# Swapping side chains on a minibinder for an SCP2 domain

The target is an SCP2 domain-containing protein from Acidimicrobiaceae: MGAWLSSAWVADTKELGAAMPRQEGANGVVQYYVLADVERPYYWVIEDGQLADAGLGEHPNPDVSITVDVEIARAMQRGELDPTTAFLEGRLEVEGNLDLLVALLPITASPAYRTLEQELARRTDFDRLGD

The starting design is a 93-residue minibinder: MARRRRRLSRREIRARARREERRTGVSISTPLLERARAALDDGHLAALDADIDRQLEIIERRLASDDPRRRRNGVGQLVFLAYMLAYYEARQQ

Structure prediction before any mutation:
């Protein structure tokens, strides 16, 4: 079990995200800022719906940035709050290319994503943050 | 202190979304909206429909922001909301 928002968590995310089905039109860099005790940035690089890269910290050229409270982010990562609901309820502070975010909604609602989410959550200790 | 509470009808929400699209040039393509719609289940649509006033409050806050990027995201969110509510309303007939 790796700590959430750690290098181990990123490695698991990349492994599982590379196996997502291809979906044309979902391309871009999503920058996340999780507001915990400190701001904890990470990013995803998405190519046709698949995770081509991920990392801790800030990407130099994000297409969309999402800022979210740590408890909301934890609930989403645990599969307790779906990303579409979080977006619609205004729990995500979004800046940048909204089209990319809208393109990701069907992906995050898919059975493949739910399987990825469940497996990533199994490998993750959400009571420990970062390296 | 008089307080006026008037809920926008779904028709008014659609009309406002069209006006904001024209004014700002912010749009979400129809194929993208259709793919997103197809992925929403009835629970998502029912929750949106039941909580329109809260959705509009969030959108209004973004539209009133000093940050032009937040204002544009507010327009996009309004366009998305209007689309999904129109679809849900049509399904209930």
């Amino acid at each position: 079990m790796g700590a959430w928002l750690s290098s181990a968590w990123v490695a698991d995310t990349k492994e599982l995200g590379a196996a997502m089905p291809r979906q044309e039109g979902a391309n871009g860099v999503v920058q996340y800022y999780v507001l915990a005790d400190v701001e904890r940035p990470y990013y995803w690089v998405i190519e046709d719906g698949q995770l081509a890269d991920a990392g801790l910290g800030e990407h130099p050229n994000p297409d969309v940035s999402i800022t979210v409270d740590v408890e909301i982010a934890r609930a989403m990562q645990r599969g307790e709050l779906d990303p579409t609901t979080a977006f619609l309820e205004g729990r995500l502070e979004v800046e940048g290319n909204l089209d990319l975010l809208v393109a990701l909604l069907p992906i995050t609602a898919s059975p493949a994503y739910r399987t990825l989410e469940q497996e990533l959550a199994r490998r993750t200790d959400f009571d420990r943050l970062g390296d | 202190m008089a307080r006026r509470r008037r809920r926008l009808s779904r028709r008014e929400i659609r009309a406002r979304a069209r006006r904001e699209e024209r004014r700002t040039g912010v749009s979400i393509s129809t194929p993208l909206l259709e793919r997103a719609r197809a992925a929403l289940d009835d629970g998502h649509l029912a929750a949106l429909d039941a909580d329109i006033d809260r959705q509009l409050e969030i959108i209004e806050r973004r539209l009133a922001s000093d940050d032009p990027r937040r204002r544009r995201n507010g327009v996009g969110q309004l366009v998305f909301l209007a689309y999904m509510l129109a679809y849900y309303e049509a399904r209930q007939q």

The target's site combines hydrophobic helix residues (Phe87, Leu88, Leu98, Val102, Leu105), acidic neighbours (Glu89, Asp99) and a strand running through Glu93, Val94 and Glu95. All structures and binding effects here are computed, not measured. Each step makes its swaps on the binder that is currently the running best.

## Leucine 48 to histidine, asparagine 73 to histidine, glutamine 77 to methionine

Binder Leu48 rests on target Leu88, binder Asn73 hydrogen-bonds to the target's Val94 backbone, and binder Gln77 grazes target Phe87 and Leu98. Do these swaps cost us any binding?

Yes, predicted binding drops. The model cannot place the binder reliably, so contacts offer no explanation.

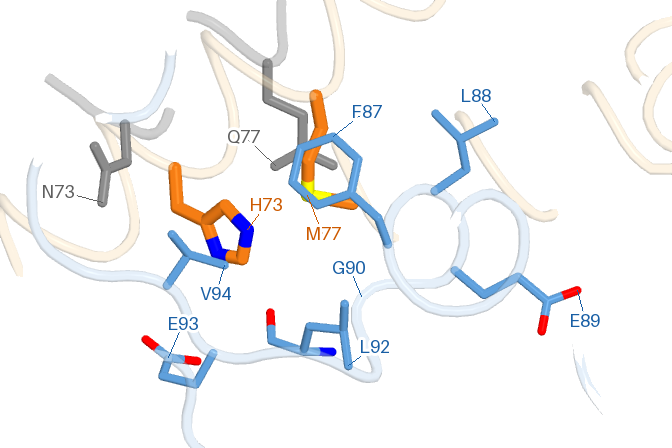
Histidine 73 and methionine 77 near target Phe87 and Val94, with old side chains gray, new ones orange and target residues blue. Each close-up shows one of several predicted models, with close polar atoms joined by dashes; the text counts only contacts that most of the models share.

## Asparagine 73 to phenylalanine

Binder Asn73, in helix 4, bonds to the target's Val94 backbone. If we can only afford improvements, does this swap qualify?

It qualifies: predicted binding goes up, giving a new running best. The ring nestles against target Val94, Leu98 and Leu101, and that hydrophobic contact probably outweighs the lost hydrogen bond.

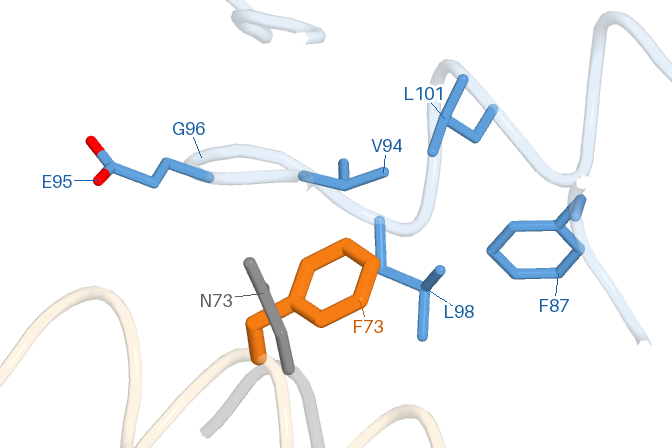
Asparagine 73 to phenylalanine, with target Val94, Leu98 and Leu101.

## Glutamine 55 to asparagine, phenylalanine 73 to arginine, alanine 86 to glycine

Binder Gln55 bonds to the target's Leu88 backbone, while the binder's Phe73 covers its hydrophobic patch and Ala86 has no steady contact. Will the target be bound less tightly?

Yes, far less tightly in the prediction, with no trustworthy placement. A charge on that patch could be responsible, but the swaps cannot be separated.

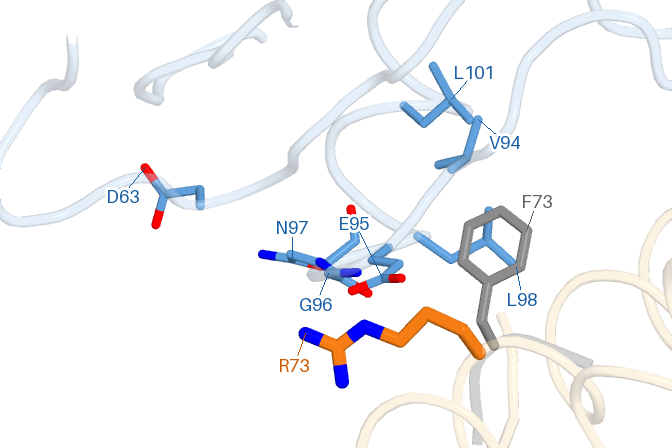
Phenylalanine 73 to arginine, with target Val94, Leu98 and Leu101.

## Leucine 32 to asparagine

Binder Leu32, in helix 2, lies against target Asp99, Val102 and Ala103. Does replacing it cost anything?

No, it gains predicted binding and is carried forward. The asparagine hydrogen-bonds to target Asp99 and still meets target Ala103, while the binder's loop residues Ile28 and Ser29 gain contacts. An amide likely suits the acid better than a hydrocarbon does.

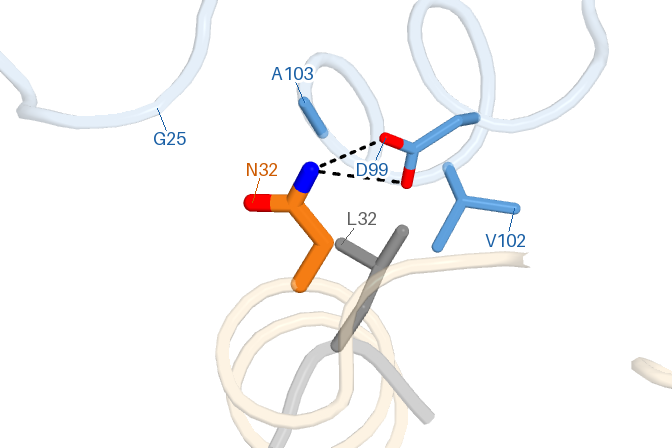
Leucine 32 to asparagine, with target Asp99, Val102 and Ala103.

## Phenylalanine 73 to aspartate

Binder Phe73 now covers target Val94 through Gly96, Leu98 and Leu101. Does aspartate earn a place in our budget?

It doesn't; computed binding goes down, and phenylalanine stays. Aspartate bonds to the target's Val94 backbone but gives up the leucines, apparently a poor trade here.

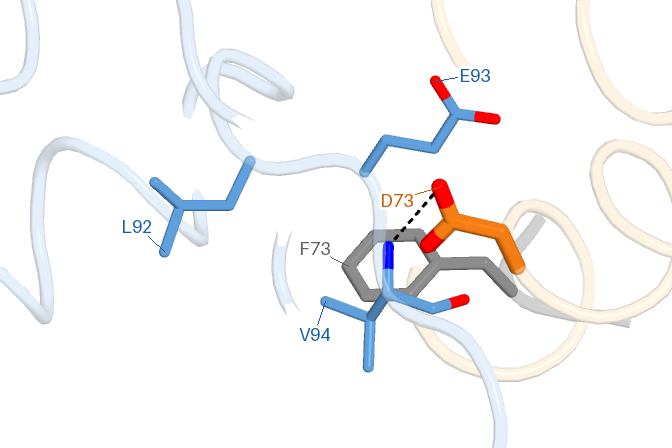
Phenylalanine 73 to aspartate beside target Leu92, Glu93 and Val94, with the old binder laid onto the new pose.

## Phenylalanine 80 to leucine

Binder Phe80, in helix 4, sits among target Phe87, Leu88, Val102 and Leu105. Will the grip loosen?

Yes, the predicted grip is much weaker. Leucine only brushes target Phe87 and Val102. Though still hydrophobic, it seems too small to fill the space.

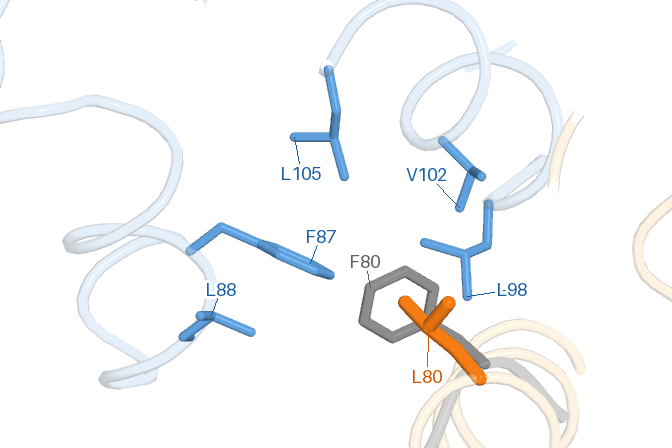
Phenylalanine 80 to leucine, with target Phe87, Leu88, Val102 and Leu105.

## Arginine 54 to tyrosine, glycine 76 to asparagine

Binder Arg54, in helix 3, bonds to the target's Glu89 backbone, and binder Gly76 skims target Leu98. Is there a price for these swaps?

Yes, a large loss of predicted binding. Tyrosine loses the bond, while asparagine presses against target Leu98. Either the missing bond or crowding could be the cause.

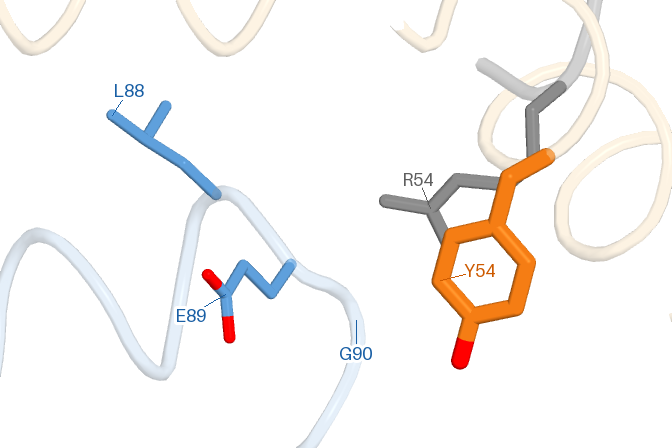
Arginine 54 to tyrosine, with target Leu88, Glu89 and Gly90.

## Arginine 54 to asparagine, arginine 62 to isoleucine

Binder Arg54 holds that same bond, and binder Arg62 lightly touches target Leu92 and Val94. Does this pair qualify as an improvement?

It doesn't; modelled binding falls sharply. The pose shifts, asparagine finds no steady partner, and isoleucine meets target Asp69. Removing two positive charges may weaken attraction to this acidic surface.

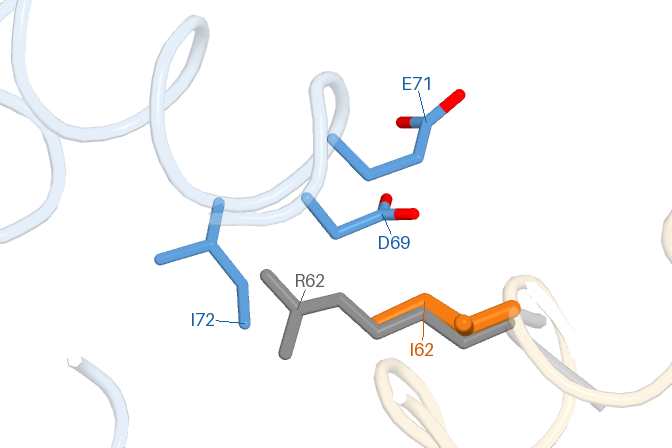
Arginine 62 to isoleucine near target Asp69, Glu71 and Ile72, with the old binder overlaid on the new pose.

## Histidine 44 to aspartate, isoleucine 58 to lysine

In helix 3, binder His44 leans on target Thr84 and Leu88, and binder Ile58 just reaches target Gly90. Will the target be held less tightly?

No, more tightly by prediction, and both swaps join the running best. Aspartate has no steady contact and lysine only grazes target Glu89. However, the pose shifts, adding hydrogen bonds from binder Ser29 to target Asp99 and from binder Arg62 to the target's Gly90 backbone. The gain may come from this reseating.

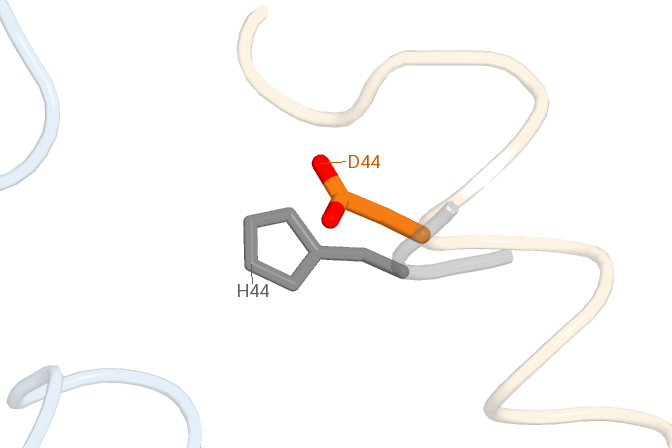
Histidine 44 to aspartate, with the old binder overlaid on the new pose and no target residue close enough to draw.

## Alanine 36 to glycine, glutamine 55 to glutamate, arginine 72 to lysine

All three make glancing contacts: the alanine with target Val102 and Pro106, the glutamine with target Leu88 and Glu89, and the arginine with target Leu98. Do the swaps cost us binding?

Yes, the predicted loss is large. Glutamate lands against target Glu89, suggesting repulsion, and glycine may also loosen helix 2.

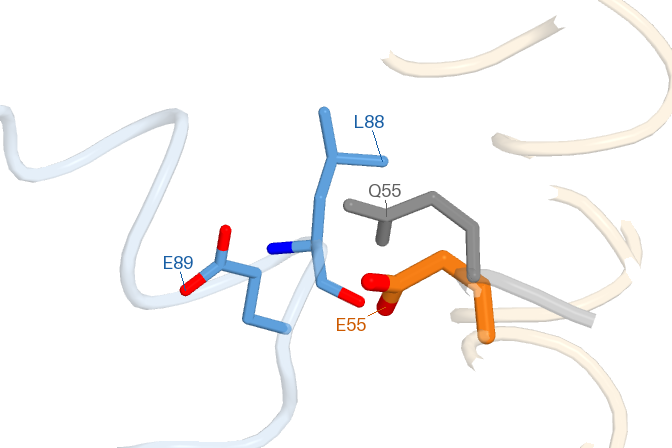
Glutamine 55 to glutamate, with target Leu88 and Glu89.

## Glutamine 55 to asparagine, phenylalanine 73 to aspartate, glutamine 77 to lysine

Binder Gln55 brushes target Leu88 and Glu89, and binder Phe73 contacts target Phe87, Leu92, Val94 and Leu98. Binder Gln77 lies against target Phe87 and bonds to its backbone. Does this set make the budget?

It does; predicted binding rises, and all three are carried forward. Asparagine's contacts stay faint. Aspartate bonds to the target's Val94 backbone, and lysine to its Leu92 backbone while still touching target Phe87.

Aspartate alone fared worse earlier, so context matters. Lysine may offset its charge near target Glu93, but the pose has also shifted since then, and no swap is isolated.

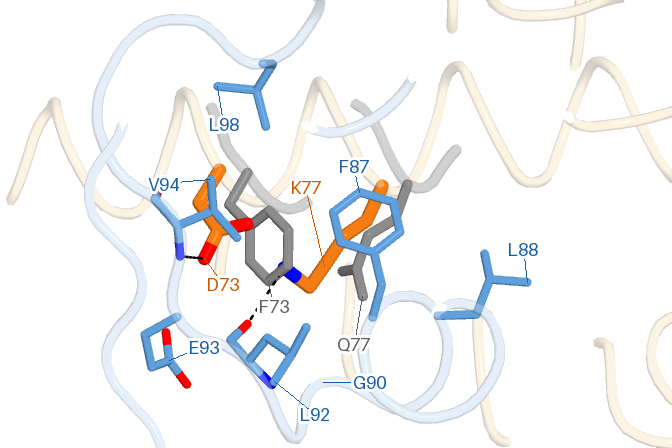
Phenylalanine 73 to aspartate and glutamine 77 to lysine, with target Phe87, Leu92, Glu93 and Val94.

## Alanine 47 to isoleucine

Binder Ala47, in helix 3, makes no lasting target contact. Will binding be any looser?

Yes, it is predicted to be far looser. Isoleucine makes no lasting contact either, yet binder Asp73 loses its bond to target Val94. The effect appears indirect, and the contacts don't reveal its cause.

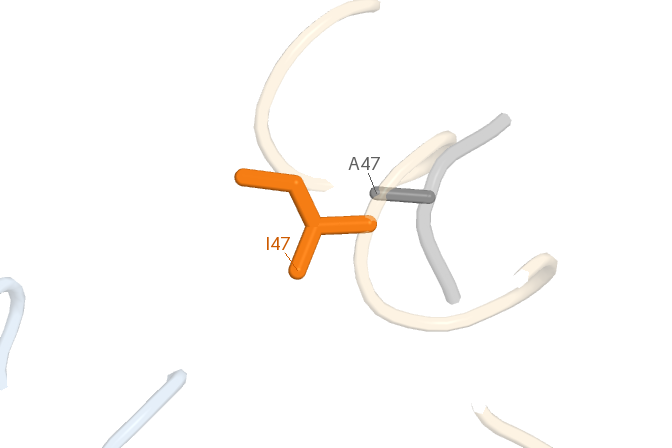
Alanine 47 to isoleucine, with no target residue close enough to draw.

## Isoleucine 28 to leucine, aspartate 51 to serine

Binder Ile28 rests on target Leu98 and Val102, while binder Asp51 has no steady target partner. Does this pair cost anything?

Yes, much predicted binding is lost. Leucine trades target Val102 for Asp99, plausibly a poorer match for a hydrocarbon, and binder Asp73 again loses its bond.

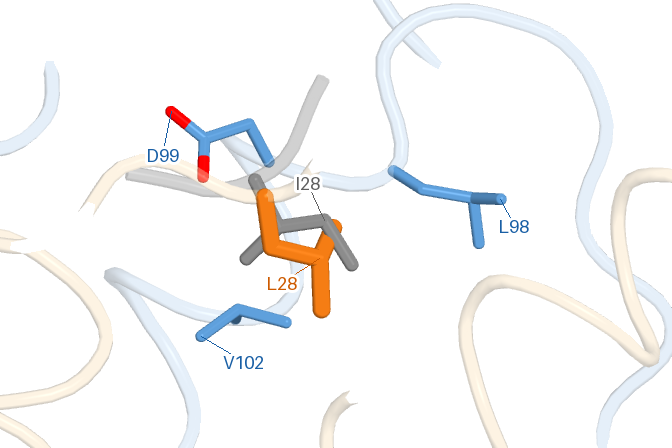
Isoleucine 28 to leucine, with target Leu98, Asp99 and Val102.

## Arginine 19 to glutamate, glutamate 20 to leucine, serine 29 to arginine

The first two sit in helix 1, off the interface. Binder Ser29 bonds to target Asp99 through both backbone and side chain. Does this trio qualify?

It doesn't; predicted binding drops steeply. Arginine forms a salt bridge with target Asp99, but binder Asp73's bond to the strand disappears. The helix 1 swaps may share the blame.

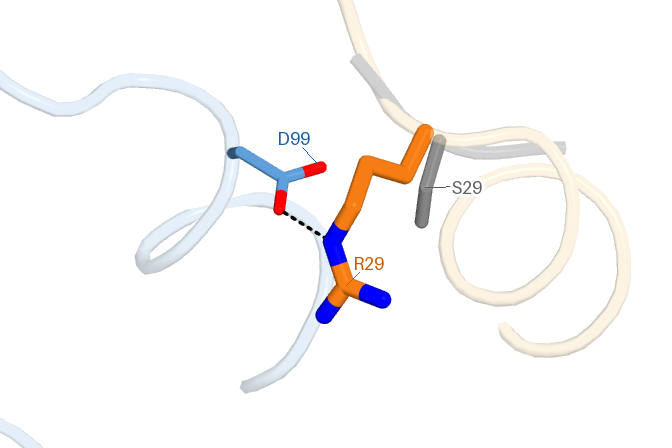
Serine 29 to arginine, with target Asp99.

## Isoleucine 28 to leucine, proline 31 to arginine, aspartate 51 to serine

Binder Ile28 touches target Leu98 and Val102; the binder's Pro31 and Asp51 lack steady contacts. Will the target be bound less tightly?

No, about equally tightly in the model, so the running best stands. Arginine only skims target Gly25, yet adding it cancels the loss seen with the other two swaps. Leucine now retains target Val102, perhaps because removing proline lets the neighbouring loop adjust.

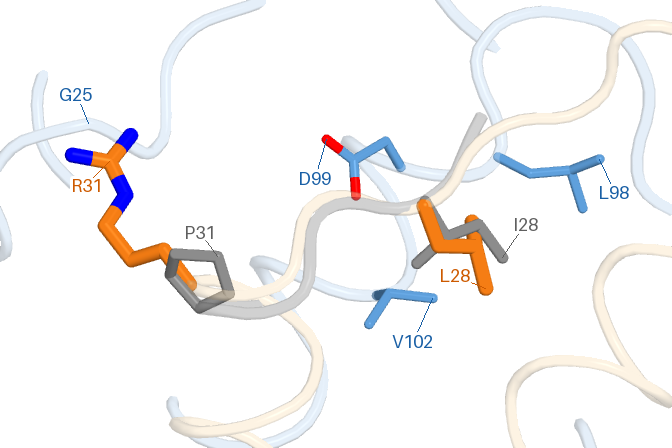
Isoleucine 28 to leucine and proline 31 to arginine, with target Gly25, Leu98, Asp99 and Val102.

## Serine 27 to asparagine, leucine 40 to histidine, aspartate 73 to phenylalanine

The binder's loop residues Ser27 and Leu40 graze target Asp99 and Thr84 respectively, and binder Asp73 bonds to the target's Val94 backbone. Do these swaps cost us binding?

Yes, heavily by prediction, and no reliable pose emerges. Phenylalanine helped in an earlier setting, but its part here cannot be untangled from the loop swaps.

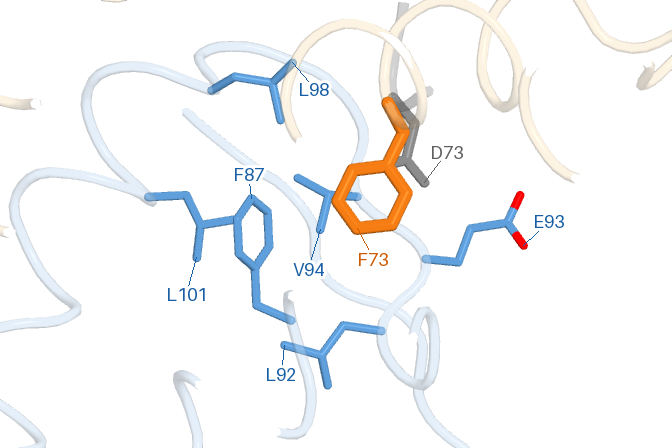
Aspartate 73 to phenylalanine, with target Phe87, Val94 and Leu98.

## What this target wants

The overall best design is: MARRRRRLSRREIRARARREERRTGVSISTPNLERARAALDDGDLAALDADIDRNLEKIERRLASDDPRRRRDGVGKLVFLAYMLAYYEARQQ

It differs from the start by Asn32, Asp44, Asn55, Lys58, Asp73 and Lys77. It is predicted to bind far better, with a confidently modelled interface.

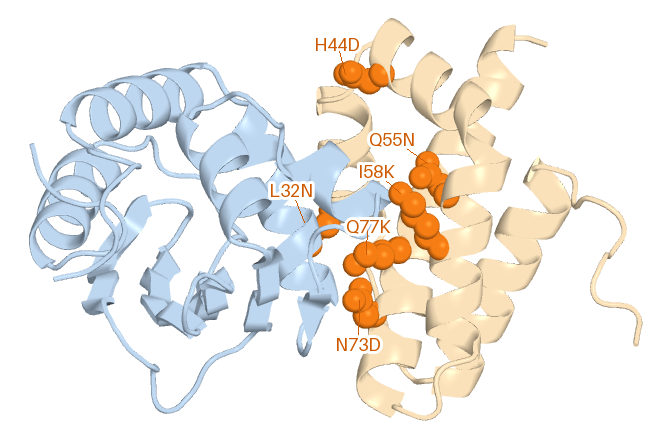
The final complex, with the target pale blue, the binder pale orange and changed side chains as orange spheres.

The predictions favor a hydrophobic centre with polar edges. Binder position 80 needs bulk, such as phenylalanine, against target Phe87, Leu88, Val102 and Leu105, with the binder's Ile28 and Leu48 adding hydrophobic contact nearby. Target Asp99 is well served by small hydrogen-bond donors at binder positions 29 and 32.

Along the target's Glu89 to Glu95 stretch, the predictions favor long, basic side chains: binder Lys58, Arg62 and Lys77 bond to the backbone, and binder Arg62 and Arg70 pair with target Glu93. Binder position 73 depends on its setting, with phenylalanine preferred in an earlier pose and aspartate succeeding alongside the binder's Asn55 and Lys77.

The predictions argue against shrinking binder Phe80 or putting isoleucine at position 47. Less certainly, since these swaps came in groups, avoid replacing binder Arg54 or placing an acid against target Glu89.